User: The target is an ester cyclase from Geminicoccus.

Target sequence: MLSTLETWARRVWAERDPIAIHELSASDIRMHGLGPQPLVGPDAYQAFHQQVCHLFVETRLVVHNHLEQGEWLAARCTFVGRTADGREASAEGAVFARIADGKVLEGYNYFDLIGMFTQLGQLPADTLECCMNGQGVGGNG

Starting minibinder: SGSMAEEFRAAIRRIEAGDPEDAELLEQLAVDLYVAIRAAGGDDELLERVRRLQRRWYAEYQRQVAAQ

The two are predicted to dock like this:
């Protein structure tokens, strides 16, 4: 299971290879936590991957600690991206992935995207604080 | 299936013969072709040819970006 996640991190993110998504995914793969609805099928994940690859010209997914039970791998990860103008940003997070026969069957992704987009200057620095106080982004204006 | 396989092989040859100035586009076309072949139930030989082609054009595009 860990070797499949590390192959995904290398081929999909470090090598930016969209074909790896199709080779490493079950045909009915479900990927949660990357938007309001799960990404269903390799095509949906490829579209998401393309969006990330348009934002960042270099990408990495660093796999740290992991735990396994049955077909499930839980891993602490860091996603790192660099923009064309040289800004680097990261999101700490975790993935829970169900993996069988070298293919990802489903995944749950929990990354600090507020932190990442704040680092990029796309969100105000007080975004999380505003939300925790019951206000929207820019709502204090 | 047989005429579709001929169409896929023709598309592969067009991408193979592409101008290096179009490397980014050629890489994208190879990905699209891979997905189309896989969806049509194409054989492993065609899939592997396109996978190698996609990596070749990606490498060419990366060389062009690095030369900036």
């Amino acid at each position: 299971m860990l070797s499949t996640l590390e192959t995904w991190a290398r081929r999909v993110w470090a090598e930016r290879d969209p074909i790896a998504i199709h080779e490493l995914s079950a045909s009915d793969i479900r990927m949660h936590g990357l938007g309001p609805q799960p990404l269903v099928g390799p095509d949906a994940y490829q579209a998401f991957h393309q969006q990330v690859c348009h934002l960042f010209v270099e990408t990495r997914l660093v796999v740290h600690n992991h735990l396994e039970q049955g077909e499930w791998l839980a891993a602490r990860c860091t996603f790192v991206g660099r923009t064309a103008d040289g800004r680097e940003a990261s999101a700490e997070g975790a993935v829970f992935a169900r993996i069988a026969d070298g293919k990802v069957l489903e995944g749950y992704n929990y990354f600090d995207l507020i932190g990442m987009f704040t680092q990029l200057g796309q969100l105000p620095a007080d975004t999380l604080e505003c939300c925790m106080n019951g206000q929207g982004v820019g709502g204090n204006g | 299936s047989g005429s579709m396989a001929e169409e896929f092989r023709a598309a592969i040859r067009r991408i193979e013969a592409g101008d290096p100035e179009d490397a980014e586009l050629l890489e994208q076309l190879a990905v699209d072709l891979y997905v189309a072949i896989r969806a049509a139930g194409g054989d492993d030989e065609l899939l592997e040819r396109v996978r190698r082609l996609q990596r070749r054009w990606y490498a060419e595009y990366q060389r062009q970006v690095a030369a900036q």

Model: All structures and outcomes discussed here are computed, not measured, so real binding may differ.

User: What does Asp43Ser do to the binder?

Model: It is predicted to be neutral, so the starting design stays. Neither side chain at this loop position makes lasting contact with the target.

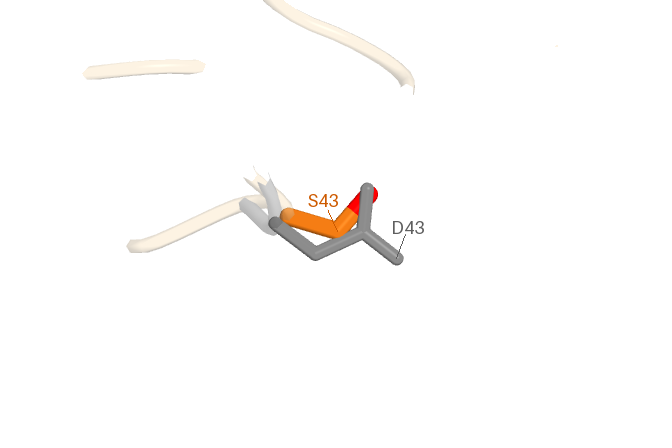
Asp43Ser, with the old side chain gray and the new one orange; target residues, blue in close-ups, are too distant to appear. The close-ups each come from a single predicted structure, whose polar contacts are dashed; the text follows the consensus of the predictions, so the two can differ.

User: What about Glu27Asp/Arg55Glu?

Model: This mutant is computed to be strongly unfavorable. Binder Glu27 only grazes target Pro18, but Arg55, on helix 3, forms a salt bridge with target Asp17 and hydrogen-bonds to the backbone of Glu15. With both swaps, the binder cannot be placed reliably. Repulsion between Glu55 and target Asp17 is plausible, though either swap could contribute.

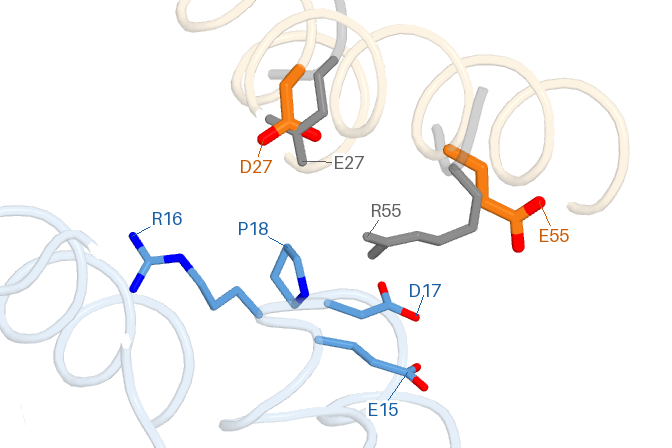
Glu27Asp/Arg55Glu with target Glu15, Arg16, Asp17 and Pro18.

User: And Arg51Met/Tyr58Ile?

Model: The pair is predicted to be severely damaging. On helix 3, Arg51 rests against target Ile19, near the similarly charged Arg11, while Tyr58 brushes target Glu15 and Arg16. The mutant has no dependable binding mode, and the two effects cannot be separated.

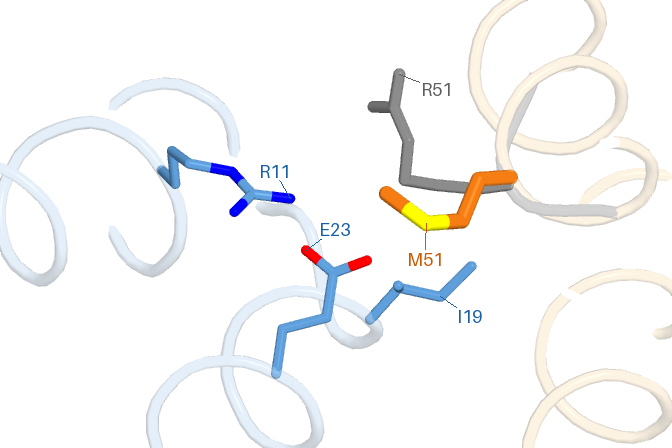
Arg51Met with target Arg11, Ile19 and Glu23.

User: How does Gln28Leu/Asp43Ser fare?

Model: It is computed to be favorable and becomes the best design so far. Gln28, on helix 2, has no stable partner, whereas leucine lightly touches target Gln46 and Gln50. Elsewhere, binder Tyr34 gains packing against target Glu23, and binder Gln54 a hydrogen bond to target Asp17. Ser43 still makes no contact and is neutral alone, so Leu28 probably accounts for the gain.

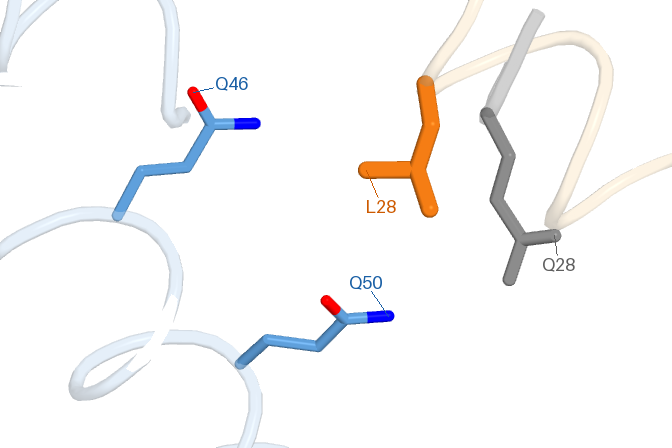
Gln28Leu with target Gln46 and Gln50.

User: What happens with Arg38Thr/Tyr58Gln?

Model: This combination is computed to be unfavorable and is dropped. Binder Arg38 hydrogen-bonds to the backbone of target His22 and lies against Glu23; the shorter threonine does neither. Binder Tyr58 now packs and hydrogen-bonds with target Arg16, where glutamine offers only a backbone hydrogen bond. The salt bridge from binder Arg51 to target Glu23 also disappears. Either swap may be responsible.

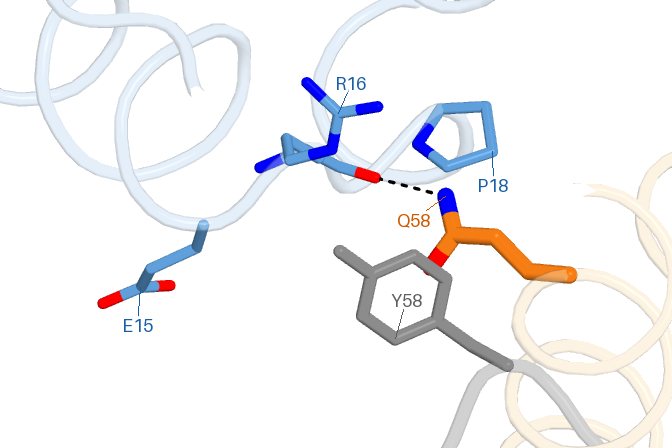
Tyr58Gln with target Glu15, Arg16 and Pro18.

User: And Val35Glu?

Model: The swap is predicted to be highly damaging. Val35, on helix 2, sits against target His22, and with glutamate no convincing complex emerges. This spot probably suits a compact nonpolar group better than a longer, charged one that is costly to remove from water.

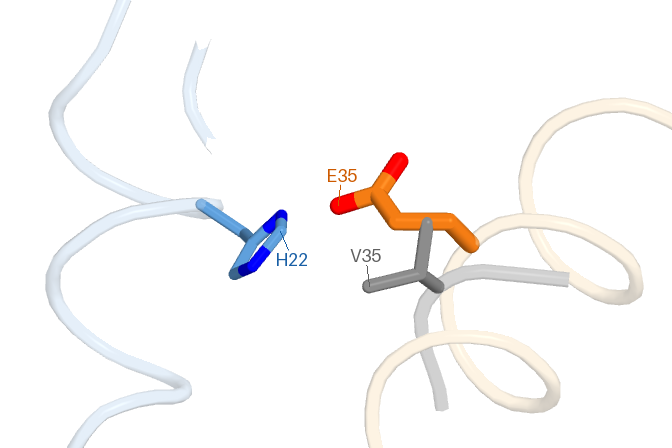
Val35Glu with target His22.

User: What does Tyr34Phe do?

Model: It is predicted to be advantageous and is carried forward. Tyr34, on helix 2, lies against target Ile19 and Glu23 and hydrogen-bonds to the latter. Phenylalanine loses that bond but keeps both packing contacts, suggesting that the ring does the useful work and the hydroxyl does not repay its burial.

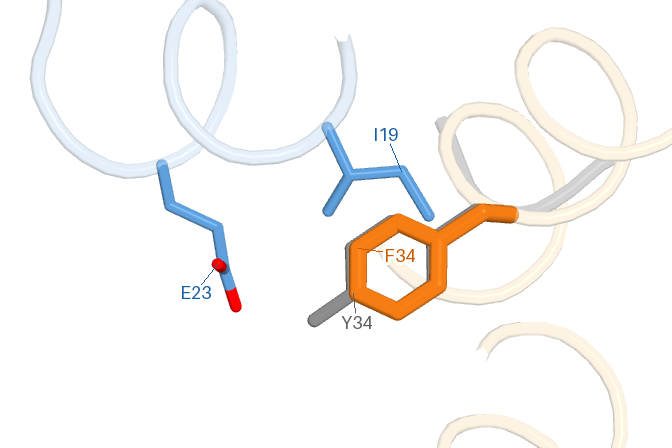
Tyr34Phe with target Ile19 and Glu23.

User: How about Ser3Pro/Gln62Arg?

Model: These swaps are predicted to be tolerated, with no real gain, so neither is kept. Binder position 3 has no lasting target contact either way. Gln62 skims target Arg16 and Val57; arginine hydrogen-bonds to the Val57 backbone but brings positive charge near Arg16. Binder Gln54 also loses its bond to target Asp17. Gains and losses may cancel.

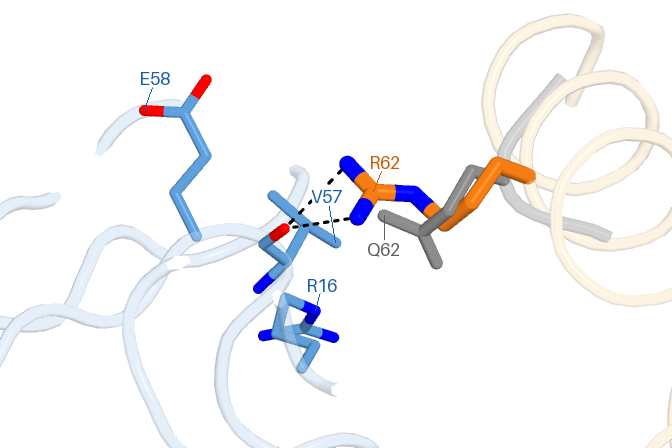
Gln62Arg with target Arg16, Val57 and Glu58.

User: And Tyr58Ala?

Model: Alanine is computed to be unfavorable here. It gives up the tyrosine's packing and hydrogen bond with target Arg16, and nearby binder Arg55 loses its bond to the target's Glu15 backbone and its packing against Asp17. The tyrosine may therefore both hold Arg16 and steady its neighbors.

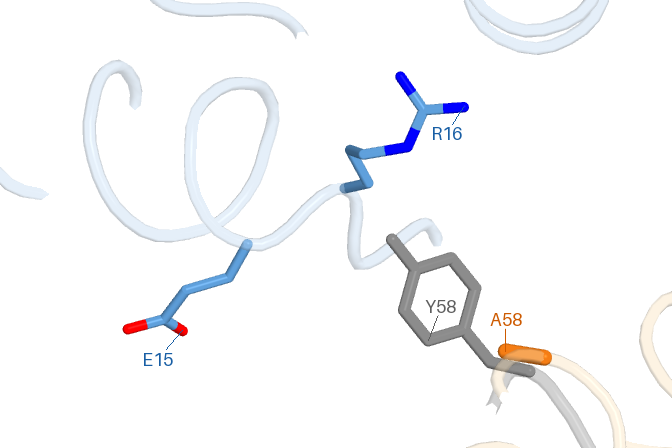
Tyr58Ala with target Glu15 and Arg16.

User: What comes of Glu48Asp?

Model: The mutant is computed to be neutral, leaving the best design so far unchanged. This helix 3 position keeps its charge and engages the target in neither form.

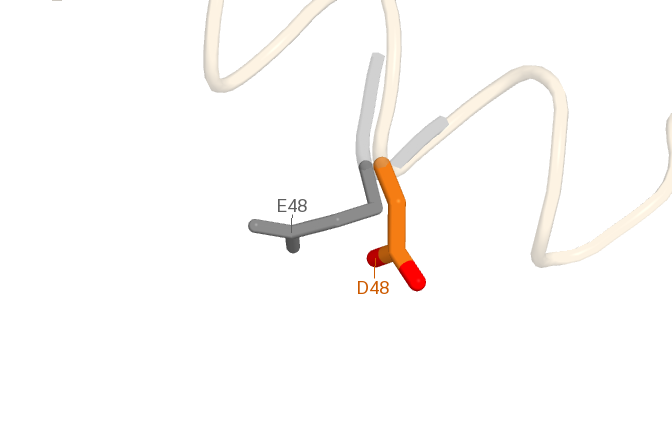
Glu48Asp, with no target residue near enough to draw.

User: What about Val31Ile?

Model: It is predicted to be severely damaging. Val31, on helix 2, nestles against target Pro18 and Ile19, while the isoleucine mutant finds no reliable fit. Both residues are hydrophobic and branched, so the likely problem is too little room for an extra carbon.

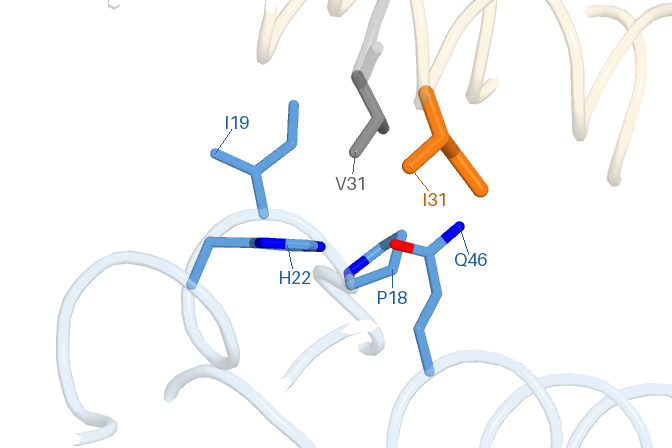
Val31Ile with target Pro18, Ile19, His22 and Gln46.

User: And Arg55Leu?

Model: This swap is computed to be very unfavorable. Leucine can supply neither the salt bridge to target Asp17 nor the side-chain hydrogen bond to the Glu15 backbone, and the binder's placement becomes uncertain. Taken with the mutant containing Glu55, this suggests a need for a long, positively charged donor.

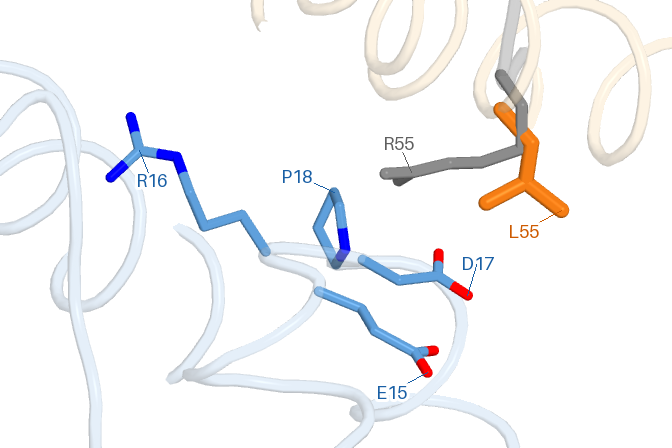
Arg55Leu with target Glu15, Arg16, Asp17 and Pro18.

User: How does Phe34Val fare?

Model: Valine is predicted to be highly damaging. The binder's ring spans target Ile19 and Glu23, and without it there is no well-defined complex. Tyrosine and phenylalanine both cover this patch; valine is probably too short.

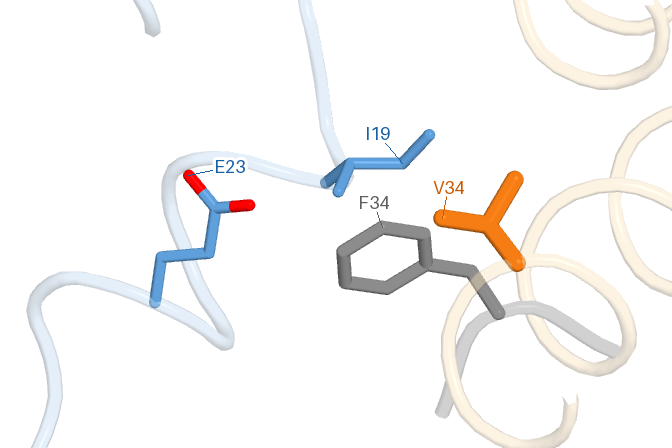
Phe34Val with target Ile19 and Glu23.

User: What does Glu27Leu do?

Model: It is computed to be strongly unfavorable. Glu27, on helix 2, makes only glancing contact with target Arg16 and Pro18, yet the mutant cannot be positioned with confidence. Lost attraction to Arg16 is possible, but such light contacts do not explain the size of the effect.

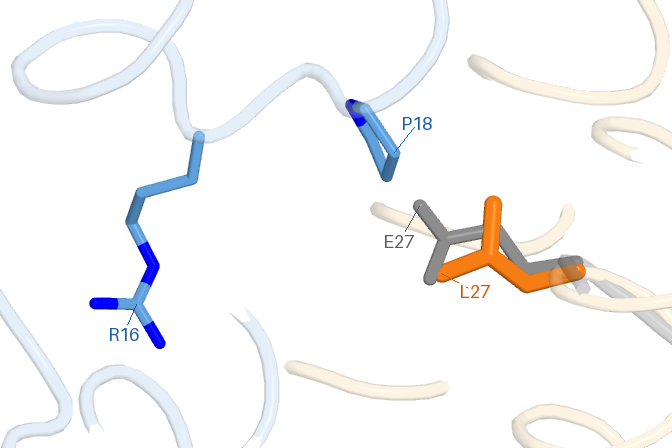
Glu27Leu with target Arg16 and Pro18.

User: And Gln62Phe/Val65Ala?

Model: Together they are predicted to be very damaging. Near the end of helix 3, Gln62 brushes target Arg16 and Val57, and Val65 leans on that same valine. The mutant has no trustworthy binding mode. Crowding by the new ring or lost packing at position 65 could be the cause.

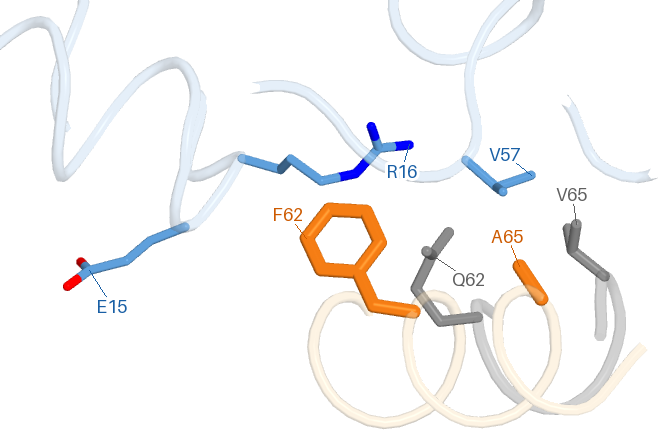
Gln62Phe/Val65Ala with target Glu15, Arg16 and Val57.

User: What about Gln54Asn?

Model: The swap is computed to be highly unfavorable. Binder Gln54 touches target Ile19 and hydrogen-bonds to Asp17. Asparagine, one carbon shorter, keeps the packing but loses the bond. Reach may matter, although Ser3Pro/Gln62Arg loses the same bond without a net penalty, so that loss is an incomplete explanation.

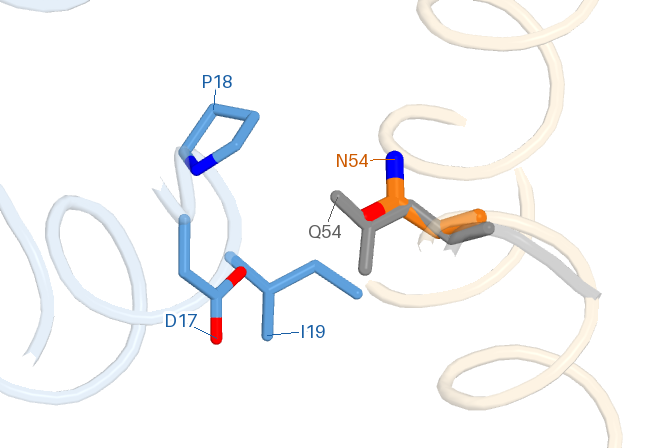
Gln54Asn with target Asp17, Pro18 and Ile19.

User: How does Ala66Leu fare?

Model: Leucine is predicted to be advantageous, making this the best design so far. Ala66, at the end of helix 3, has no stable target contact, whereas leucine reaches target Val57. The gain likely comes from extending the hydrophobic interface.

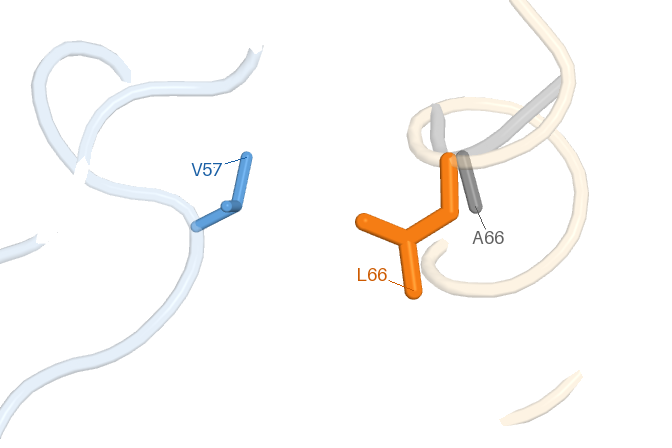
Ala66Leu with target Val57.

User: And Val31Thr/Gln54Tyr?

Model: This mutant is predicted to be severely damaging. Binder Val31 and Gln54 both meet target Ile19, with Val31 also against Pro18, and after the swaps no reliable arrangement remains. Threonine may bury a hydroxyl and tyrosine may be too bulky, but neither effect is isolated.

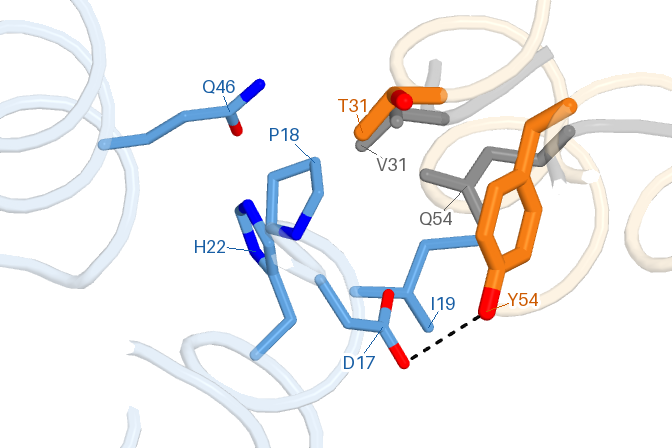
Val31Thr/Gln54Tyr with target Asp17, Pro18, Ile19, His22 and Gln46.

User: Which design is best overall, and what does this target want?

Model: The best carries Gln28Leu/Tyr34Phe/Asp43Ser/Ala66Leu. It is computed to be far more favorable than the start, with a confidently predicted interface.

Final sequence: SGSMAEEFRAAIRRIEAGDPEDAELLELLAVDLFVAIRAAGGSDELLERVRRLQRRWYAEYQRQVLAQ

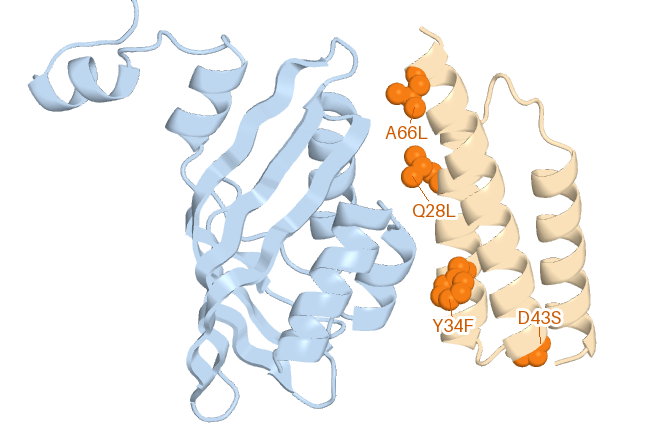
The final complex, with the target pale blue, the binder pale orange and side chains that differ from the start as orange spheres.

The predictions favor a closely fitted nonpolar face on helix 2 over target Pro18, Ile19, His22 and Glu23: compact valines at 31 and 35, and an aromatic ring, preferably phenylalanine, at 34. On helix 3, they favor Arg55 for target Asp17 and the neighboring backbone, Tyr58 against target Arg16, and glutamine's length at 54, beside target Ile19.

Around this center, Leu66 adds packing with target Val57, Leu28 probably helps, and Glu27 is worth retaining. Binder Glu24 hydrogen-bonds to target Gln50 and His54, Arg38 and Gln62 to the target backbone, and Arg51 pairs with target Glu23, though their individual value is untested.

The predictions argue against enlarging position 31, placing an acid at 35, shrinking 34, 54 or 58, and replacing the charge at 27 or 55 with leucine.